# Side-chain fit between a nanobody and a Bacillales acetyltransferase

A surface that mixes exposed nonpolar side chains with polar backbone groups poses a double problem: a binder must cover the former while replacing the hydrogen bonds that the latter make with water. Here that surface belongs to a putative acetyltransferase from Bacillales, and the binder is a nanobody. All structures and outcomes below are computed predictions, not measurements, and real binding may differ.

Target sequence: MKLEIFQPTIEQKHVFQNLMELYQYDFSEFESEDVDENGLFGYKYLDYYWTIPTHFPFLIKVDGNLAGFALVREIASEDSSCSSYLKICEFFIMKKYRKEGIGKQAAFHIFDLFQGVWEVAELETNLPAQKFWRKTISEYTNNEFVEIQRDHWPGPIQRFVTTESLPIQSLALLP

Starting nanobody: DVQLVESGGGLVQPGGSLRLSCAASESIFRGQMMAWYRQGPGEQRELVAVIAGTGITNYADSVKGRFTISRDNAKNMVYLLMSNLRPEDTAVYYCNRLSGDPWGQGTQVTVSS

Computed backbone of the complex, before any changes:
């Protein structure tokens, strides 16, 4: 199995738009979003991923075939002790590829692309995602992550570091 | 004491090139995504380019294809190679990690015919 993760060009943005529709359909059982008059969910933040330097789009290929995408942001922290953290905003693997550990391997590759504090958040109602991310992050960090809550997010958040600079106890104190 | 030192700015004609350098203290640089910002007269500071410790880069739309950010992790250095400069690139350029504070003095780039 050959896994490729790369930043798309502007000419590949339409590929991303099409995959986003499949993702939005797949995700719709956990969110109450309706399609527009053209039958499209859309994604209003998509343009930011080609214009704002802290917004990173990635395409995922398996054996040369499009298999999914990831949207990653680096978010500036308001806490002076932590300058920023990385967030997986969206993560999608085509159903064909989900049962072979490919999602885990893709997540590991994404985590390897950046050094810093990571946060992954799941919807309270999306129990499969919660199980997937807990298992994936536990394997990636050798159980060195914490779970946190935020006022504006009702589900769990896993926080971990991909550098050796922060001990696990200090992650629980970050905002 | 001084944690960020930008250099390499100057006066250049449209279409010209400049290479900016940034020396950062290890406490700011180590393990951090580094960035170049710029601030034109009367404008807010804007993010121009970012580079992760692993070498992943990204750019503002206004500079894509013209600017190249790079880093030397052994020397705690960040660079910005600016090509095909335009008058609208005139600004004070700053390097930093993404959260800001503290800031260096910056380096002035002036593009004029």
């Amino acid at each position: 199995m050959k896994l490729e993760i790369f930043q798309p060009t502007i000419e590949q943005k339409h590929v991303f738009q099409n995959l986003m529709e499949l993702y939005q359909y797949d995700f719709s059982e956990f969110e109450s979003e309706d399609v527009d008059e053209n039958g499209l969910f859309g994604y209003k933040y998509l343009d930011y991923y080609w214009t704002i330097p802290t917004h990173f789009p990635f395409l995922i290929k398996v054996d040369g075939n499009l298999a999914g995408f990831a949207l990653v942001r680096e978010i500036a922290s308001e806490d002076s002790s932590c300058s920023s953290y990385l967030k997986i905003c969206e993560f999608f693997i085509m159903k064909k590829y989900r049962k072979e550990g490919i999602g885990k391997q893709a997540a590991f590759h994404i985590f390897d692309l950046f050094q810093g504090v990571w946060e992954v958040a799941e919807l309270e109602t999306n129990l499969p995602a919660q199980k997937f991310w807990r298992k994936t992050i536990s394997e990636y960090t050798n159980n060195e992550f914490v779970e946190i809550q935020r006022d504006h997010w009702p589900g769990p958040i896993q926080r971990f570091v991909t550098t050796e600079s922060l001990p696990i106890q200090s992650l629980a104190l970050l905002p | 004491d001084v944690q960020l030192v930008e250099s390499g700015g100057g006066l250049v004609q449209p279409g010209g090139s400049l290479r900016l350098s940034c020396a950062a203290s290890e406490s700011i640089f180590r393990g951090q995504m580094m960035a170049w910002y710029r601030q034109g007269p009367g404008e807010q500071r804007e993010l121009v380019a970012v580079i992760a410790g692993t070498g992943i880069t990204n750019y503002a739309d206004s500079v894509k294809g013209r600017f190249t950010i790079s880093r030397d992790n052994a020397k705690n250095m960040v660079y910005l190679l600016m090509s095909n400069l335009r008058p609208e690139d005139t600004a004070v350029y700053y390097c930093n990690r993404l959260s800001g504070d503290p800031w260096g003095q910056g380096t002035q780039v002036t593009v004029s015919s």

Numbering is sequential along each chain and follows no antibody scheme. Initially, binder Met33, Val50, Ile56 and Asn58 surround target Phe56, within a nonpolar patch that also includes Pro53, Leu113 and Phe114. CDR3 lies near target Glu74. Each round modifies the baseline, the best design so far, and every swap is in the binder.

## The binding loops around target Pro53 and Ala76

Round 1 combines Tyr59Phe in CDR2 with Ser99Ile in CDR3. According to the prediction, the pair makes the binder better at holding the target. Ser99 only grazes target Ser77 and Ser83, whereas isoleucine rests against Ala76. Either ring at position 59 merely brushes target Thr51 and Pro53, so the new nonpolar contact is a plausible explanation, though neither swap is isolated. Both enter the baseline.

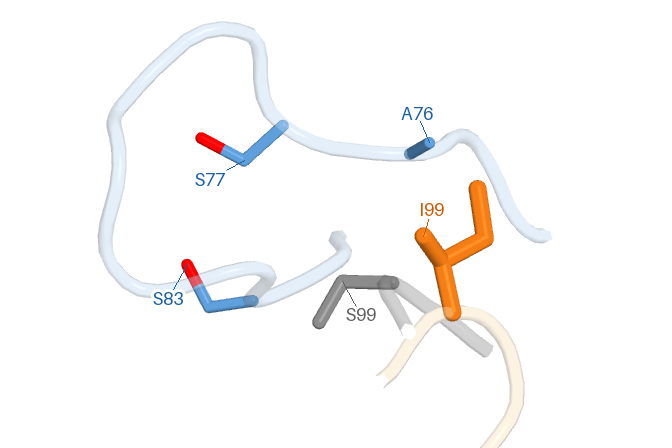
Ser99Ile near target Ala76, Ser77 and Ser83, with the old side chain gray, the new one orange and target residues blue. The close-ups each come from a single predicted structure, whose polar contacts are dashed; the text goes by what most predictions agree on, which may be fewer bonds.

Round 2 introduces Gly53Ile and Asn58Thr in CDR2, a change predicted to hurt binding severely. Gly53 has no consistent target partner, but Asn58 hydrogen-bonds to the backbone of target Pro53 and His55 and lies against Pro53 and Phe56. The variant cannot be placed reliably. Threonine may be too short to make those bonds, or isoleucine may strain the loop.

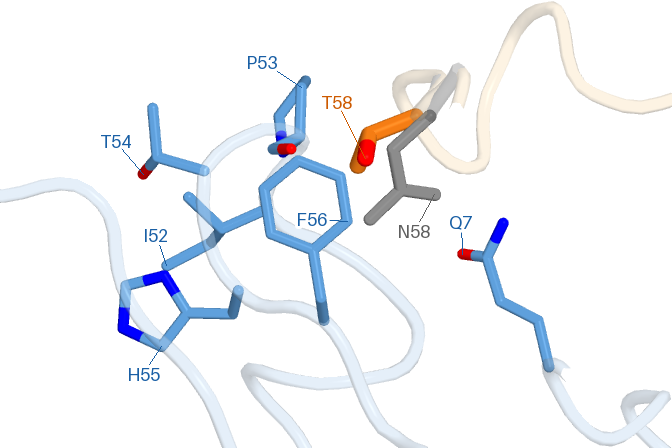
Asn58Thr overlaid on the earlier pose, near target Pro53, His55 and Phe56.

Round 3 tries Gly53Leu with Ile99Ala: a much worse predicted binder, with no dependable orientation. Alanine removes most of the side chain that meets target Ala76, while leucine adds bulk where glycine allows backbone flexibility. Either could contribute, and the baseline stands.

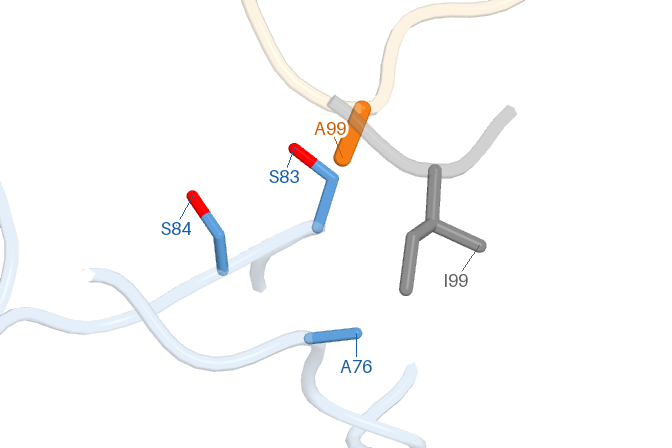
Ile99Ala near target Ala76, Ser83 and Ser84.

In round 4, Ile56Val alone is predicted to make the binder far worse at holding the target. This CDR2 isoleucine spans target Phe56, Leu113 and Phe114, and with valine the placement becomes uncertain. Valine is also nonpolar and branched but one carbon smaller, which suggests that reach across the patch matters.

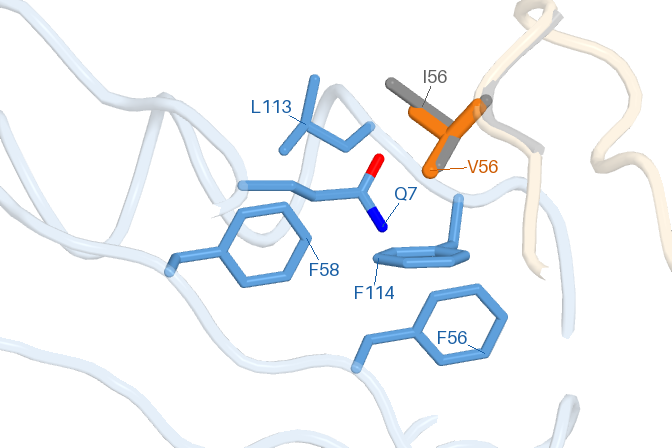
Ile56Val near target Phe56, Leu113 and Phe114.

Round 5 pairs Gly31Ile in CDR1 with Asn58Phe and is expected to hurt binding badly. Gly31 only skims target Gln115. Phenylalanine cannot reproduce the side-chain hydrogen bonds from Asn58 to the target backbone, a possible reason why no convincing complex forms, although the glycine replacement may also matter.

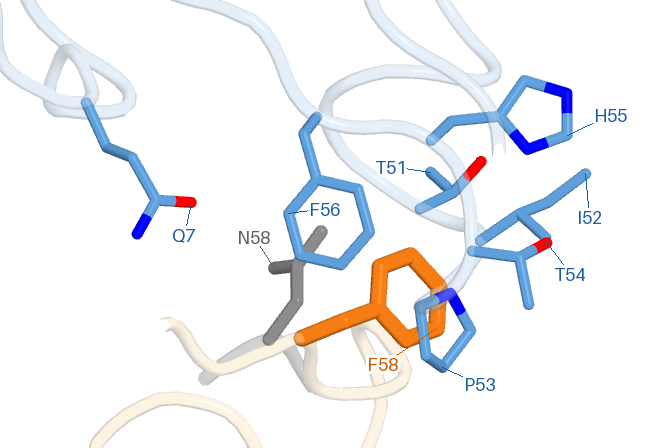
Asn58Phe overlaid on the earlier pose, near target Pro53, His55 and Phe56.

Round 6 joins Met33Phe to Asn58Leu: a far poorer binder in the model, again without a reliable placement. Met33, in CDR1, normally contacts target Phe56, Glu74 and Phe114, and a ring may fit there badly. Leucine approximates the size of Asn58 but lacks its hydrogen-bonding amide. The round 1 design remains the baseline.

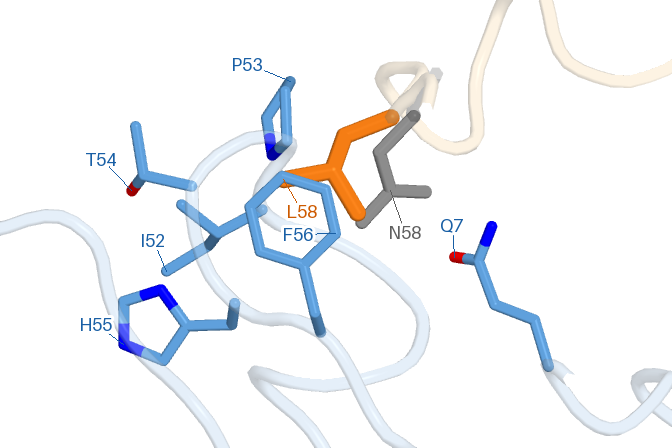
Asn58Leu overlaid on the earlier pose, near target Pro53, His55 and Phe56.

## Around target Phe56 and Phe114

In round 7, the CDR2 swap Ala52Val is predicted to leave the binder worse at holding the target. Alanine has only marginal contact with target Leu113 and Phe114. Valine presses against target Phe56 and Phe114, but binder Ile56 loses its own contact with Phe114. The added bulk appears to compete with a well-placed neighbour.

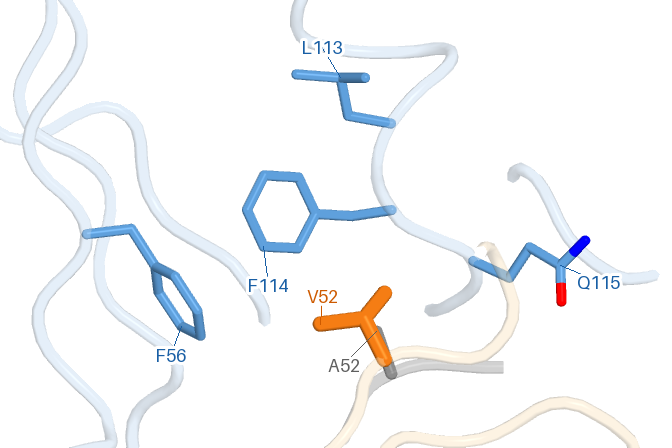
Ala52Val near target Phe56, Leu113 and Phe114.

The round 8 change, Gly31His with Val50Ile, greatly hurts modelled binding. The nanobody adopts a different pose: position 31 moves from the fringe of target Gln115 onto Thr51 and Pro53, and position 50 leaves target Pro53 and Phe56 for Leu113. These contacts belong to a rearranged interface, suggesting that the original cannot accommodate one or both larger residues.

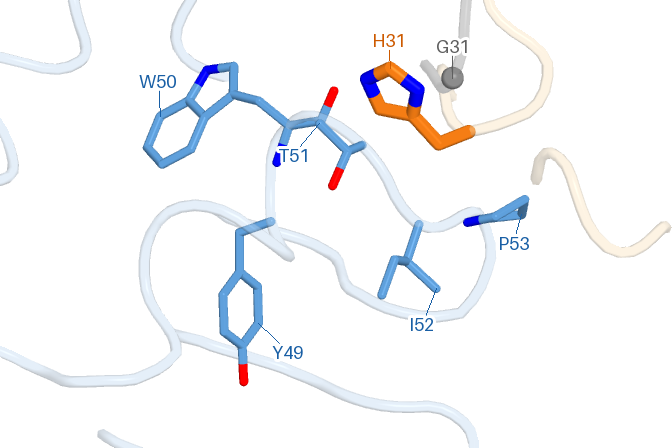
Gly31His near target Thr51 and Pro53, with the old binder overlaid on the new pose.

Round 9 tests Met33Phe alone: a much weaker predicted binder. No trustworthy pose remains, so this swap suffices for a loss like that of round 6, leaving the effect of Asn58Leu unknown. Flexible methionine probably fits among target Phe56, Glu74 and Phe114 in a way that a rigid ring cannot.

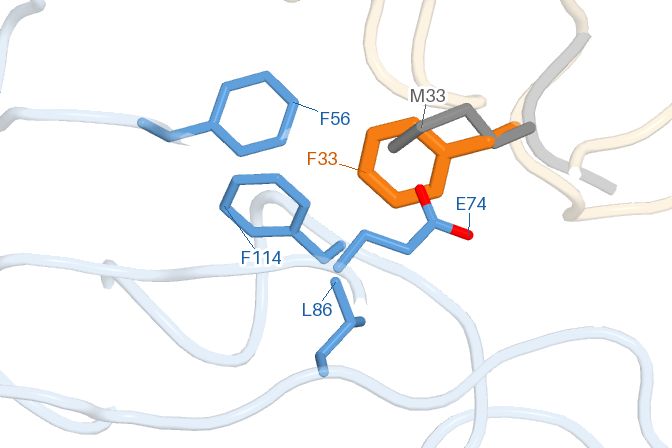
Met33Phe near target Phe56, Glu74 and Phe114.

Round 10 combines Ala52Val and Thr54Val, which the prediction finds far worse at holding the target. Binder Thr54 hydrogen-bonds to the backbone of target Leu113 and leans on Leu113 and Gln115. Valine has a similar shape but no hydroxyl, and the variant has no settled placement. The loss exceeds that from Ala52Val alone, suggesting that the hydroxyl matters, at least in this combination. The baseline is unchanged.

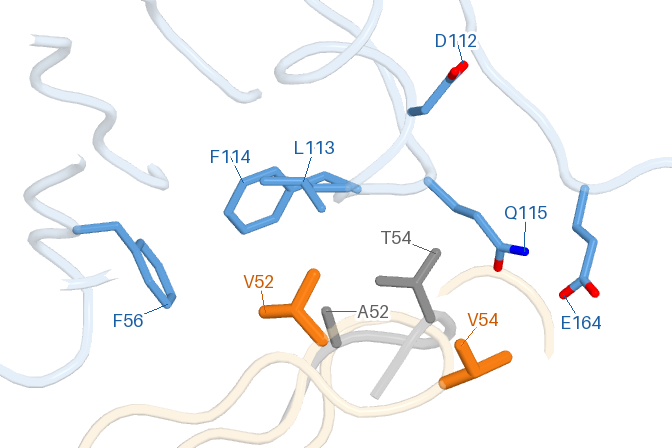
Thr54Val and Ala52Val overlaid on the earlier pose, near target Leu113, Phe114 and Gln115.

## Across the site, from target Ala76 to Gln115

In round 11, Ile99Tyr is predicted to help binding. Where isoleucine contacts only target Ala76, tyrosine also reaches Ile75 and Ser84. Its broad ring and polar tip plausibly suit this partly polar edge of the site. Tyr99 joins Phe59 in the baseline.

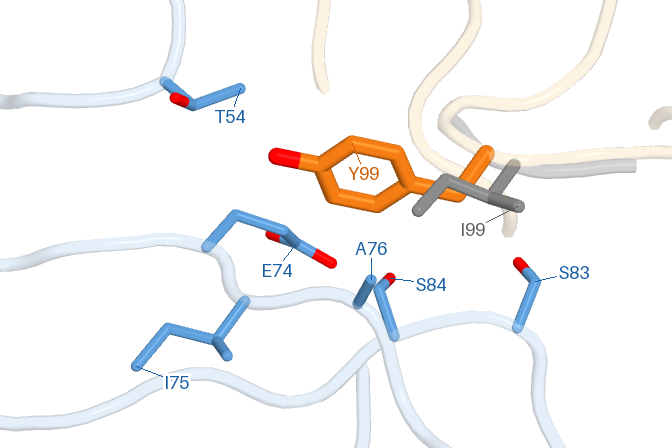
Ile99Tyr near target Ile75, Ala76 and Ser84.

Round 12 brings Gly53Thr and Thr54Ser: a worse binder by prediction. Thr53 now sits against target Gln115, which glycine hardly reaches. Ser54 preserves both the backbone hydrogen bond and the packing with target Leu113, but loses the contacts that the baseline's threonine makes with Phe114 and Gln115. The missing methyl group may be responsible, as may the replacement of glycine.

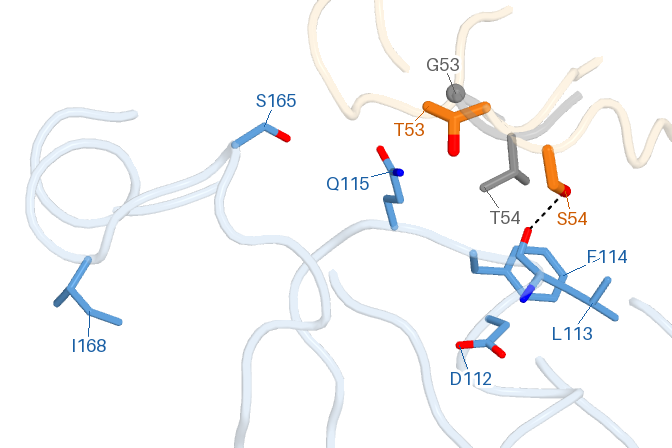
Thr54Ser and Gly53Thr near target Leu113, Phe114 and Gln115.

In round 13, Gly53Met and Asn58Gln are expected to make the binder far worse at holding the target. The model finds no clear binding arrangement. Glutamine retains the amide, but its extra carbon may misalign that group with the backbone of target Pro53 and His55. The simultaneous loss of Gly53 prevents a firm assignment.

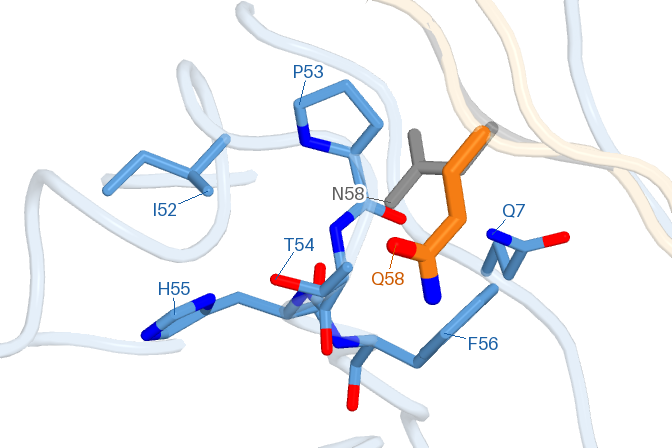
Asn58Gln overlaid on the earlier pose, near target Pro53, His55 and Phe56.

Round 14, Met33Ala with Gly53Leu, sharply hurts computed binding and leaves the pose uncertain. Alanine is probably too short to bridge target Phe56, Glu74 and Phe114. However, Gly53Leu also accompanies the large loss in round 3, so the cause may be shared.

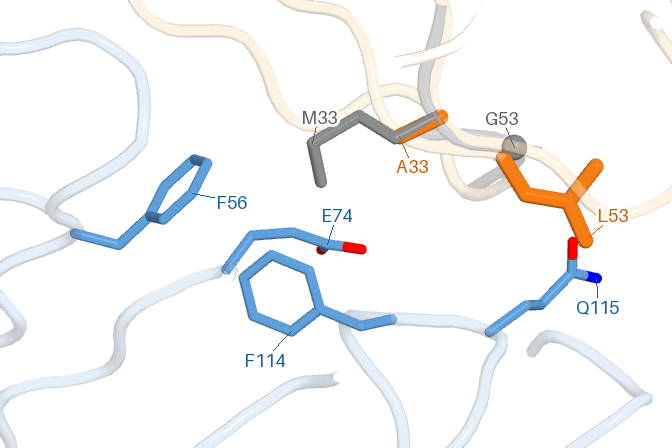
Met33Ala and Gly53Leu overlaid on the earlier pose, near target Phe56, Glu74, Phe114 and Gln115.

Round 15 applies Ile56His and Thr57Ser: a far worse modelled binder, in a different pose. Histidine touches target Phe114 and hydrogen-bonds to the Gln115 backbone, but gives up Phe56 and Leu113. Binder position 57 loses its backbone hydrogen bond to target Gln7 and only grazes Gln115. A polar ring seems ill suited to the nonpolar patch, though the two swaps are not separated.

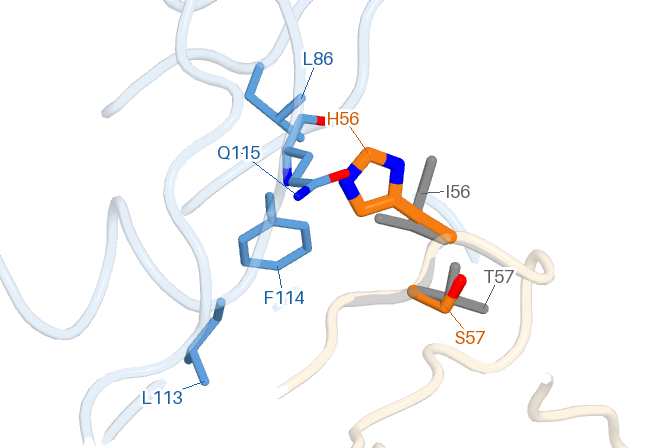
Ile56His and Thr57Ser near target Phe114 and Gln115, with the old binder overlaid on the new pose.

Round 16 makes Leu98Val and Tyr99Lys in CDR3. According to the prediction, the binder becomes better at holding the target. Val98 keeps leucine's contacts with target Thr54 and Glu74, although the baseline's hydrogen bond from the position 98 backbone to target Ser83 disappears. Lys99 gives up target Ile75 and Ser84, lies along Ala76 and Ser83, and hydrogen-bonds to the Ser77 backbone. A flexible carbon chain ending in a donor may suit this edge, but the gain belongs to the pair. Both are carried forward.

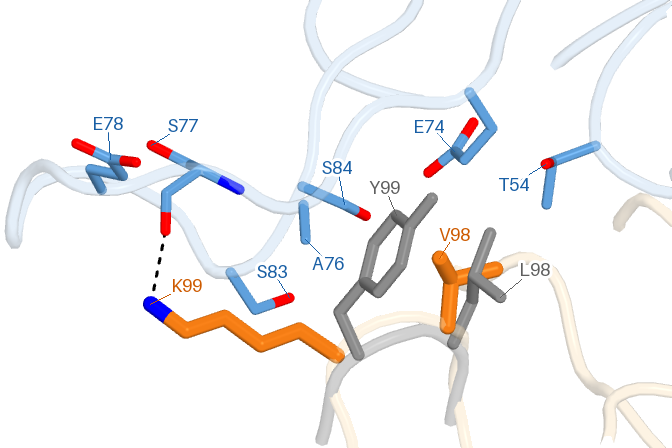
Tyr99Lys and Leu98Val near target Thr54, Glu74, Ala76, Ser77 and Ser83.

In round 17, Gly53Met with Phe59His is predicted to hurt binding greatly, and neither is kept. Methionine gains contact with target Gln115, while histidine, like phenylalanine, scarcely meets target Thr51 and Pro53. These contacts do not explain the loss.

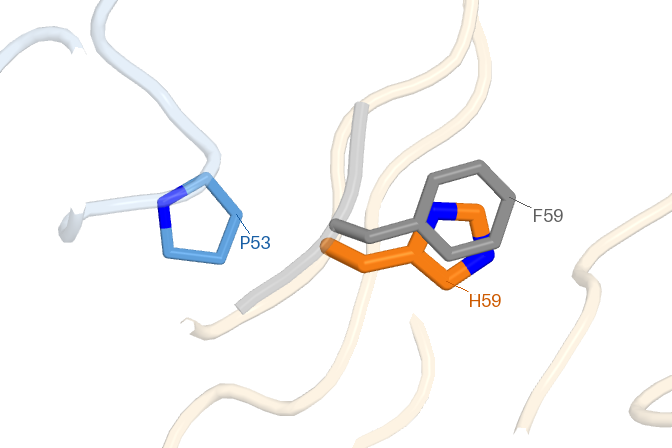
Phe59His near target Pro53.

## The interface as a whole

The best design is that of round 16. It differs from the start by Tyr59Phe, Leu98Val and Ser99Lys, is predicted to bind far better, and has a confidently modelled interface.

Final nanobody: DVQLVESGGGLVQPGGSLRLSCAASESIFRGQMMAWYRQGPGEQRELVAVIAGTGITNFADSVKGRFTISRDNAKNMVYLLMSNLRPEDTAVYYCNRVKGDPWGQGTQVTVSS

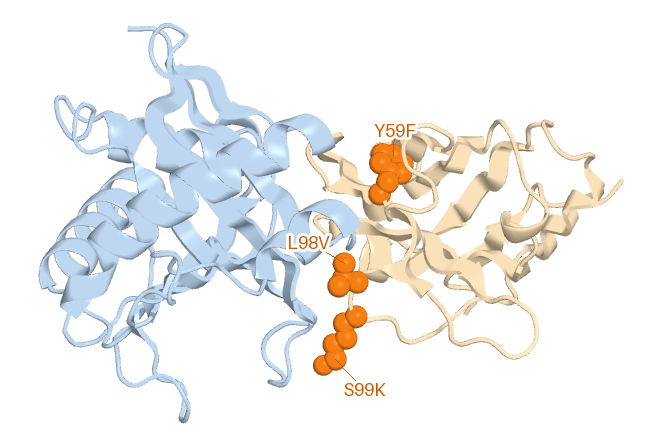
The final complex, with the target pale blue, the binder pale orange and side chains that differ from the start as orange spheres.

The predictions favor a closely fitted nonpolar centre: flexible Met33 and full-length Ile56 against target Phe56 and Phe114, with Val50 over target Pro53 and a small Ala52 alongside. They also favor short polar side chains that bond to the target backbone, with binder Thr54 at target Leu113 and binder Asn58 at target Pro53 and His55. Position 99 is the clearest place to vary, and the improved designs there carry larger side chains that reach target Ala76 and, better still, its neighbours.

The predictions disfavor shortening binder Ile56, putting a rigid ring at position 33 or crowding position 52. Every design replacing Gly31, Gly53 or Asn58 also fares worse, so keeping them is the safer choice, although none is changed alone. An added contact appears useful only when the central packing and hydrogen bonds stay intact.